# Substitutions in a minibinder against ribosomal protein uL22

The binder covered a patch of helices and adjoining loops on the large ribosomal subunit protein uL22, where exposed aromatic and aliphatic side chains lay among polar and charged ones.

Target sequence: MIQKNKNFATAKAKSIRVSPRKLNLVASFIRNMKVSEALVQLTFSPKRIAKIVKDCLQSAIANAENNLGLDIDRLIITKATVGKSVVMKRIMPRAKGRATRINKFFSNLYITVTEKEDN

Starting design, a helical minibinder of 79 residues: NRKRLLSLMIRMVRKYMVDDEDDEDDEDEEDEEEEEGLDDDELWERYIRLALRLARRNPRRYRRFRRNATRSIQSARNQ

The two are predicted to dock like this:
């Protein structure tokens, strides 16, 4: 199992201040796209979350190119997954003497790009 | 500019879904606001939700839609 030539590269972004549900929406959207298509779609987006995803994808591309010499034109996003990282719990005072717990979500993003041949 | 392109993209994805709308009971998302009055962030999120719904229901049509959508975005940026 050792000494396999890799045709994939990964990157992760940790502690992203966005809910896992919203981040997973974007991750699901770009999954199985060619990296060139995904970059176009992410650049089109007005959301800050899309720029975070784009930066992570670009890191995965850079890892694939610089570390493994993979051809960028053949890279496809084969994994784009989101994990819950940290939930910060805060207490917000409410009217009528009540207090409400609010959750501040942090998320992790994991992107894997794989070199695929056109068959 | 972007808002108009986003509205076009939403219309496009809905066009690809039209043959699959015989079953309207699979709408399980929150109420969607009228597209008029939505800002760019809300329109983009709606576009993605529709695209993912198309991907689940008809992967072949989704791949065709995705190629056309990316081409349209690239063309709009080059204007």
């Amino acid at each position: 199992m050792i000494q396999k030539n890799k045709n994939f590269a990964t990157a992760k972004a940790k502690s992203i201040r966005v809910s896992p549900r919203k981040l997973n929406l974007v991750a699901s959207f770009i999954r199985n796209m060619k990296v060139s298509e995904a970059l176009v779609q992410l650049t089109f987006s007005p959301k800050r979350i899309a720029k975070i995803v784009k930066d992570c994808l670009q890191s995965a591309i850079a890892n694939a190119e610089n570390n493994l010499g993979l051809d960028i034109d053949r890279l496809i996003i084969t994994k784009a997954t989101v994990g819950k990282s940290v939930v910060m719990k805060r207490i917000m005072p409410r009217a009528k003497g009540r207090a409400t717990r609010i959750n501040k979500f942090f998320s992790n993003l994991y992107i894997t790009v794989t070199e695929k041949e056109d068959n | 500019n972007r808002k108009r392109l986003l509205s076009l993209m939403i219309r496009m994805v809905r066009k690809y879904m039209v043959d699959d709308e015989d079953d309207e009971d699979d709408e399980d998302e929150e109420d969607e606001e009228e597209e008029e009055g939505l800002d760019d962030d809300e329109l983009w999120e709606r576009y993605i939700r529709l695209a993912l719904r198309l991907a689940r229901r008809n992967p072949r049509r989704y791949r065709r839609f995705r190629r056309n959508a990316t081409r349209s975005i690239q063309s709009a940026r080059n204007q």

Every structure and binding effect here was computed, not measured. Each trial made substitutions in the working design, the best binder predicted up to that point.

## Trial 1: M9E

Binder Met9, in helix 1, rested against target Phe44. I'd call M9E a predicted loser for binding. The variant could not be placed reliably on the target, probably because a carboxylate is costly to bury against an aromatic ring.

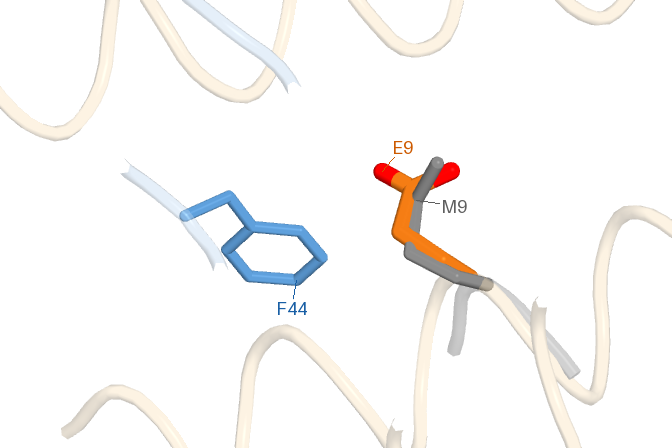
M9E beside target Phe44, with the old side chain gray, the new one orange and target residues blue. In every panel, a dashed line is a polar contact in that particular model; a bond that most other predictions lack is treated as absent in the text.

## Trial 2: A51S and A55R

In binder helix 3, Ala51 touched target Phe29, while Ala55 had no lasting partner. Predicted binding showed a gain, and the pair entered the working design. Ser51 stayed against Phe29 and Arg55 hydrogen-bonded to the backbone and side chain of target Ser28, though binder Leu52 lost its Phe29 contact. Either substitution could have supplied the benefit.

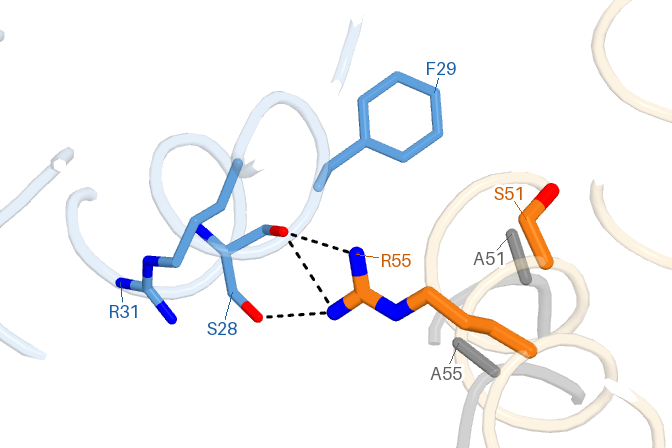
A51S and A55R with target Ser28, Phe29 and Arg31.

## Trial 3: R67P

Binder Arg67, in helix 4, only grazed target Glu37. For R67P, the model expected binding to fall. Proline made the same marginal contact, so the likelier cause was strain in the helix, since proline cannot donate a backbone hydrogen bond.

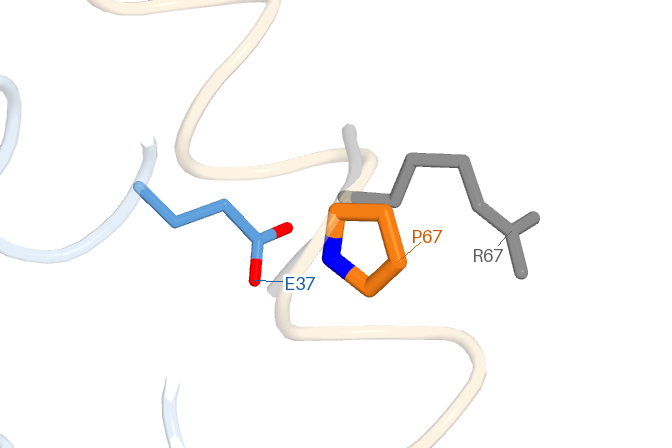
R67P with target Glu37.

## Trial 4: R55D

Binder Arg55 hydrogen-bonded to target Ser28. I'd call R55D neutral for predicted binding, and arginine stayed. Asp55 found no stable partner, while binder Arg2 picked up target Phe44. The bonds to Ser28 therefore seemed dispensable.

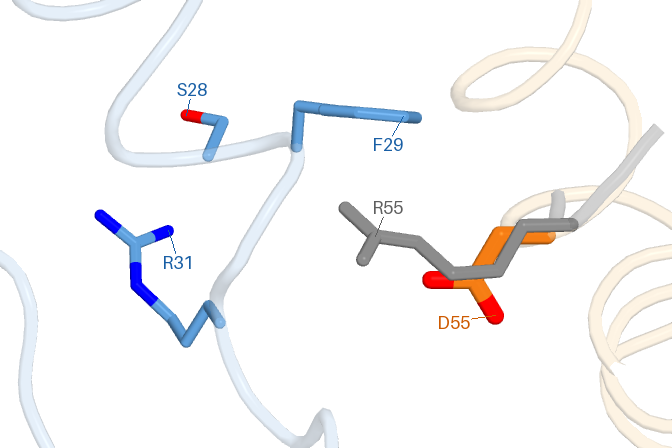
R55D with target Ser28, Phe29 and Arg31.

## Trial 5: E45M and R66Y

Binder Glu45, in helix 3, touched target Leu25 and formed a salt bridge with target Lys47. Binder Arg66, in helix 4, did likewise with target Met33 and Glu37. Modelled binding showed a loss relative to the working design.

Met45 still touched both partners, as did Tyr66, which hydrogen-bonded to Glu37. However, both salt bridges vanished, along with a bond from binder Arg55 to target Ser28. Losing the charge pair with Lys47 may have mattered, but neither substitution was tested alone.

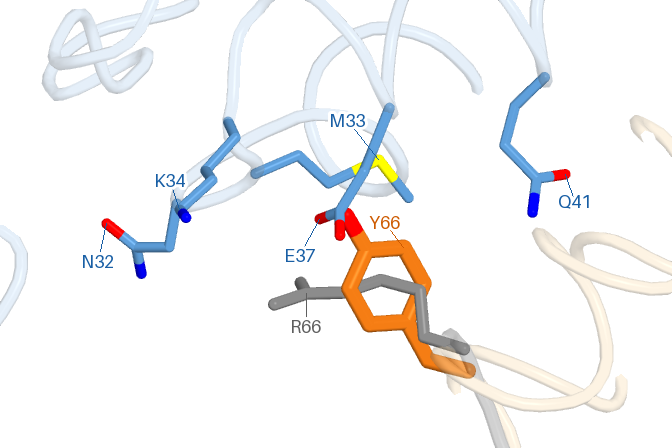
R66Y with target Asn32, Met33, Lys34, Glu37 and Gln41.

## Trial 6: I48E

Binder Ile48, in helix 3, lay against target Leu25 and Phe29. For I48E, the model expected binding to fall sharply. No dependable bound arrangement emerged. This hydrophobic patch probably offered glutamate nothing to replace its surrounding water.

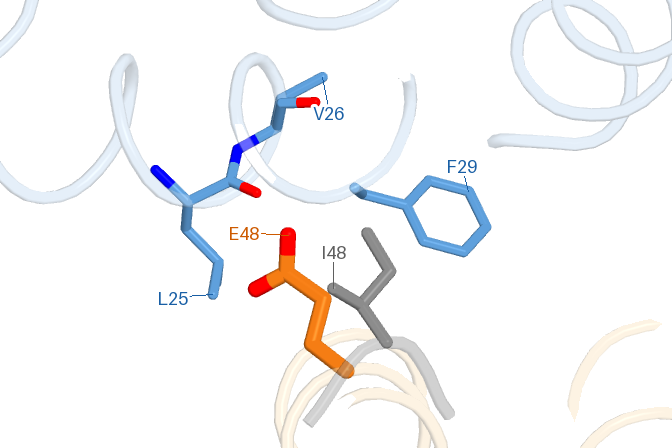
I48E laid onto the earlier design's pose, with target Leu25, Val26 and Phe29.

## Trial 7: Y62F and T70S

In binder helix 4, Tyr62 brushed target Phe29 and Met33, while Thr70 touched target Glu37 and Val40 and hydrogen-bonded to target Gln41. I'd call the pair a heavy loser for predicted binding. The variant's position on the target was uncertain. Removing the tyrosine hydroxyl, the threonine methyl or both may have loosened the helix's fit.

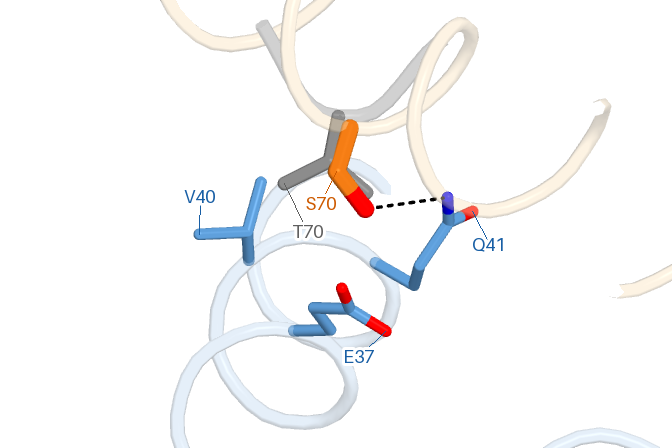
T70S with target Glu37, Val40 and Gln41.

## Trial 8: Y47N and Y62F

Binder Tyr47, in helix 3, hydrogen-bonded to target Gln41, and binder Tyr62 skimmed target Phe29 and Met33. The computed result for binding was a large loss. No reliable complex was obtained. Asparagine may have been too short to reach Gln41, but Y62F, shared with the previous trial, could have contributed to both losses.

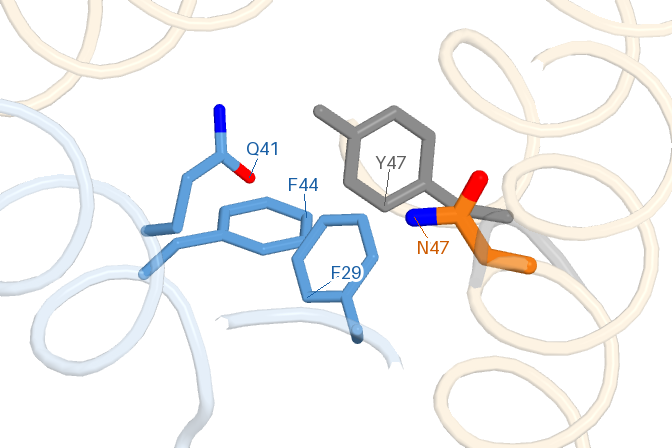
Y47N with target Phe29, Gln41 and Phe44.

## Trial 9: L6K

Binder Leu6, in helix 1, sat against target Phe44. For L6K, binding was expected to fall. Lys6 still reached the ring, but binder Arg2 and Trp44 both lost target Pro46. A flexible, charged side chain probably suited this nonpolar cluster less well.

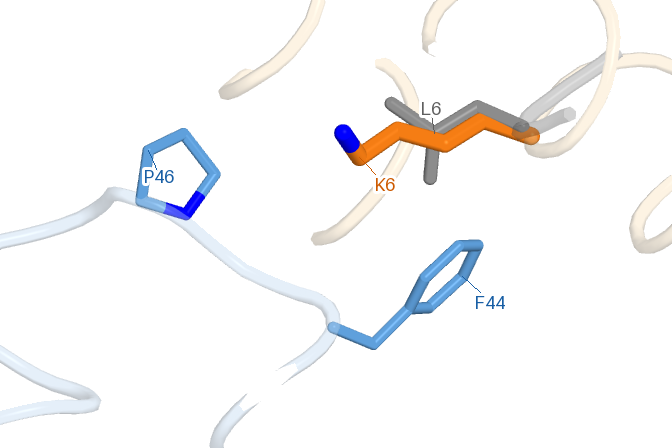
L6K with target Phe44 and Pro46.

## Trial 10: R66I

Binder Arg66 touched target Met33 and formed a salt bridge with target Glu37. I'd call R66I a predicted winner for binding, and it joined the working design. Ile66 contacted target Phe29, Met33 and Glu37, while binder Arg55 lost a bond to target Ser28. A compact, uncharged side chain beside Met33 apparently outweighed the salt bridge.

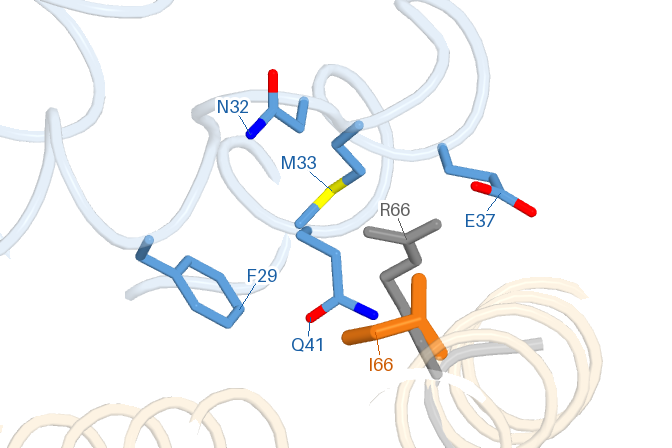
R66I with target Phe29, Asn32, Met33, Glu37 and Gln41.

## Trial 11: L5W

Binder Leu5, in helix 1, touched target Phe44. Predicted binding for L5W showed a loss against the working design. Trp5 kept that contact, while binder Trp44 gained target Ala50 and binder Ile66 lost target Glu37. The bulky indole may have shifted how the binder sat.

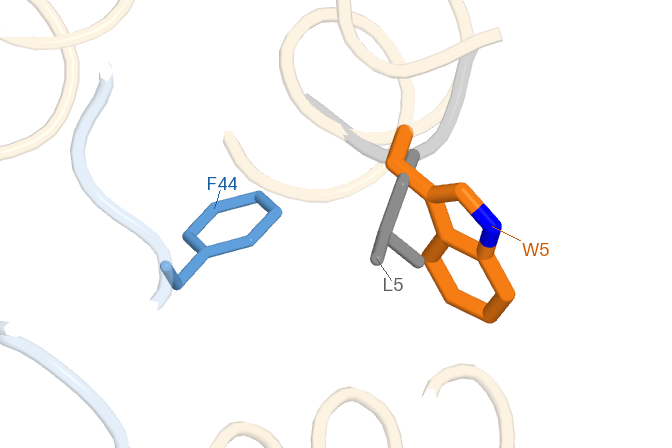
L5W with target Phe44.

## Trial 12: W44N

Binder Trp44, in helix 3, spanned target Val26, Phe29, Phe44, Ser45, Pro46 and Lys47. For W44N, the model expected binding to fall. Asn44 retained only Ser45 and Pro46, with a new hydrogen bond to the serine. That bond probably could not make up for the lost ring surface.

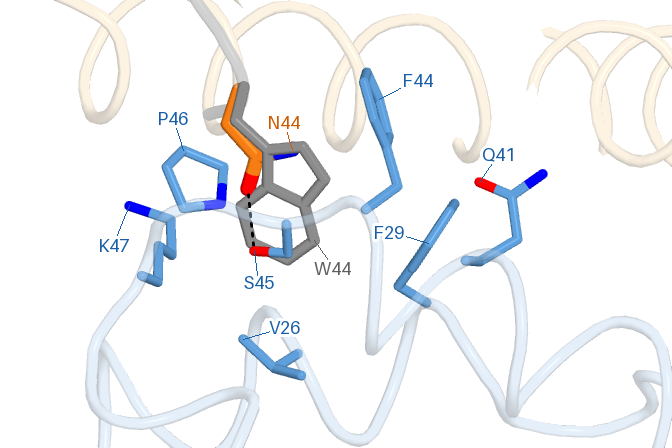
W44N with target Val26, Phe29, Gln41, Phe44, Ser45, Pro46 and Lys47.

## Trial 13: L6F

Binder Leu6 lay against target Phe44. I'd call L6F a loser for modelled binding. Phe6 reached both Phe44 and target Pro46, but binder Arg2 lost its own contact with that proline. The larger ring may have crowded its neighbor out.

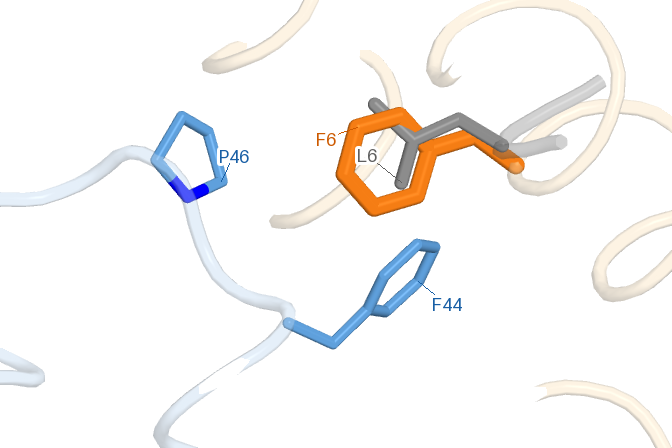
L6F with target Phe44 and Pro46.

## Trial 14: R77L

Binder Arg77, near the end of helix 4, touched target Thr43. The binding prediction for R77L was a gain, and the working design took it up. Leu77 kept the contact, and binder Arg2 gained a hydrogen bond to the backbone of target Ser45. A close approach of like charges, binder Arg55 and target Arg31, also disappeared. Leucine may have suited the methyl group of Thr43 better, though the distant shifts could also have helped.

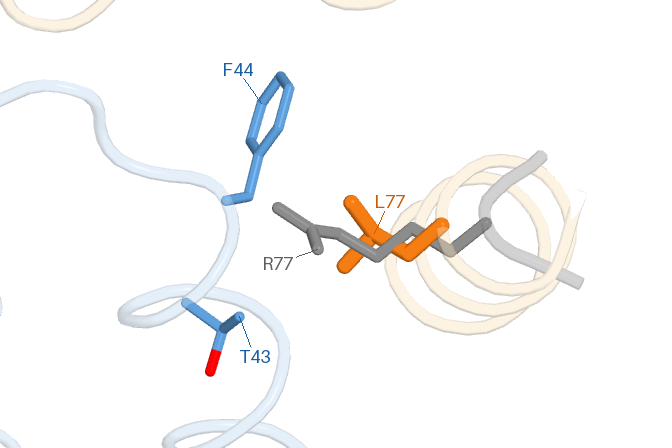
R77L with target Thr43 and Phe44.

## Trial 15: L6F

With Leu77 now in the binder, its Leu6 still touched target Phe44. For L6F in this setting, the model expected binding to fall. Phe6 again added target Pro46, while binder Arg2 lost target Ser45 and Pro46, and binder Trp44 lost target Phe29. The repeat supported crowding as the cause.

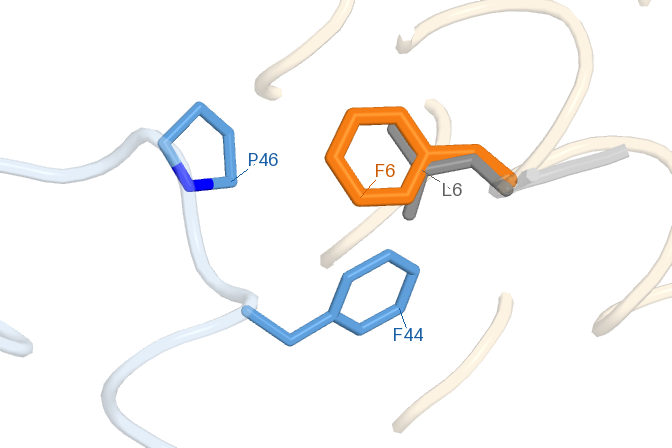
L6F with target Phe44 and Pro46.

## Trial 16: I66H

Binder Ile66 now rested on target Met33 alone. I'd call I66H neutral for predicted binding, so isoleucine remained. His66 touched target Met33, Glu37 and Gln41 and hydrogen-bonded to Glu37, with contacts both gained and lost elsewhere. The site seemed to accept a polar or nonpolar side chain that was shorter than arginine and largely uncharged.

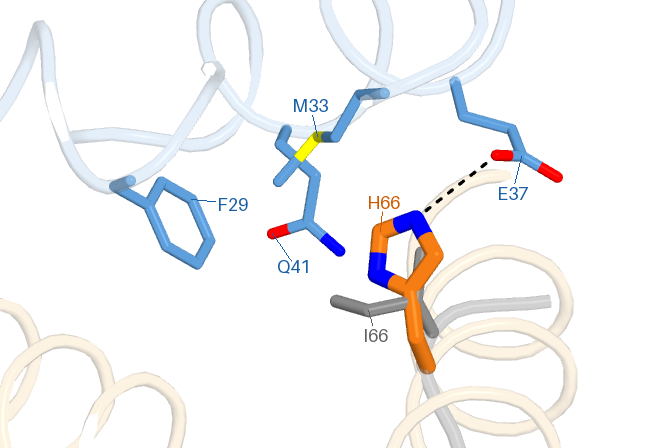
I66H with target Phe29, Met33, Glu37 and Gln41.

## Trial 17: D40E

Binder Asp40, in helix 3, touched target Pro46. Computed binding for D40E was on a par with the working design, which stayed unchanged. Glu40 kept the contact, although binder Arg2 lost its bond to target Ser45. There was apparently room for either acid.

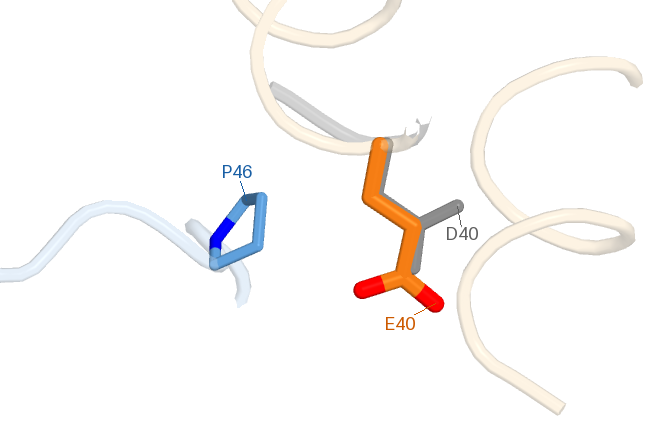
D40E with target Pro46.

## Trial 18: W44H

Binder Trp44 covered target Val26, Phe29 and the stretch from Phe44 to Lys47. For W44H, the model expected binding to hold, and tryptophan was kept.

His44 touched target Phe44, Ser45 and Pro46 and hydrogen-bonded to Ser45. Binder Asp41 gained a salt bridge and a backbone hydrogen bond to target Lys47, while binder Ile66 lost target Met33. Unlike asparagine, histidine kept a ring against Phe44, which together with the new polar bonds may have offset its smaller size.

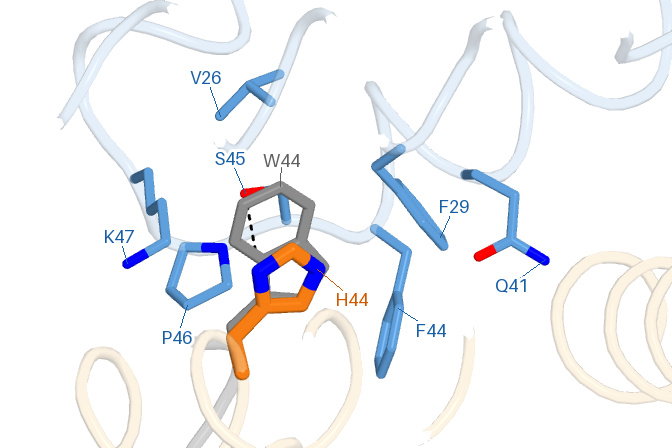
W44H with target Val26, Phe29, Gln41, Phe44, Ser45, Pro46 and Lys47.

## Trial 19: L6F and T70L

Binder Leu6 touched target Phe44, and binder Thr70 met target Glu37 and Val40 while hydrogen-bonding to target Gln41. I'd call this pair a predicted loser for binding by a wide margin.

Phe6 again reached target Pro46, with the same losses at binder Arg2 and Trp44 as in trial 15, though Arg2 gained target Phe44. Leu70 kept Glu37 and Val40 but could not bond to Gln41. Because L6F alone had cost less on this design, T70L probably added harm through the missing hydroxyl or extra bulk.

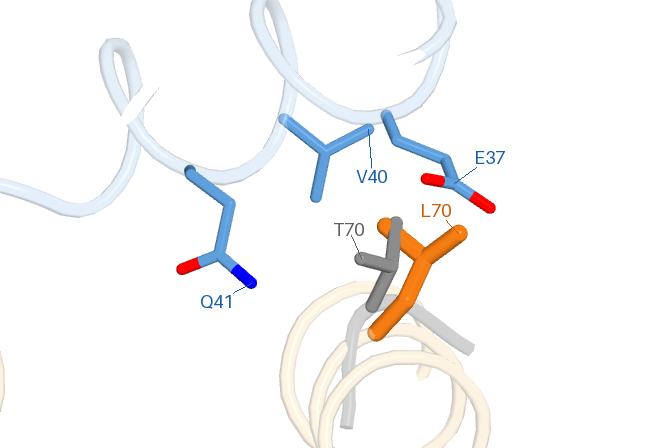
T70L with target Glu37, Val40 and Gln41.

## The final design

The best design carried A51S, A55R, R66I and R77L. It was predicted to bind far better than the starting design, and its interface was modelled with confidence.

Final sequence: NRKRLLSLMIRMVRKYMVDDEDDEDDEDEEDEEEEEGLDDDELWERYIRLSLRLRRRNPRRYRRFIRNATRSIQSALNQ

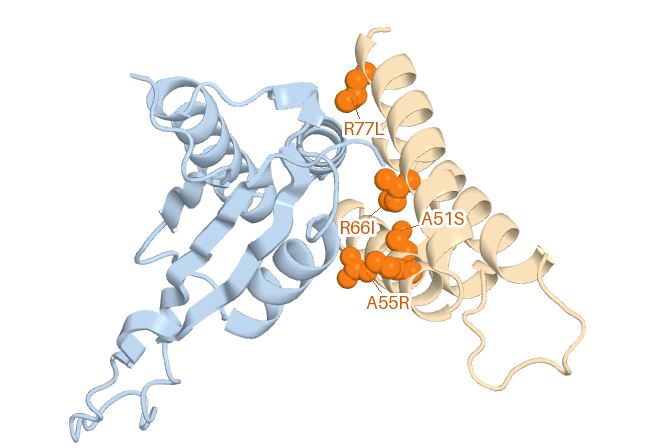
The final complex, with the target pale blue, the binder pale orange and side chains that differ from the start as orange spheres.

## What this target wants from a binder

The predictions favored nonpolar cover for the target's two exposed phenylalanines. Binder Leu5, Leu6, Met9 and Ile73 surrounded target Phe44, and binder Ile48 covered target Phe29 and Leu25. Between these patches, binder position 44 did best with a ring, either tryptophan or histidine.

They also favored keeping binder Tyr47 and Thr70, the hydrogen-bond partners of target Gln41, along with binder Tyr62, although these were changed only in paired substitutions. Arginine was better replaced by isoleucine or histidine at binder position 66 and by leucine at 77, while positions 40 and 55 tolerated the acidic replacements tried.

The predictions argued against glutamate at binder positions 9 and 48, lysine at 6, bulky aromatics at 5 and 6, asparagine at 44 and proline at 67.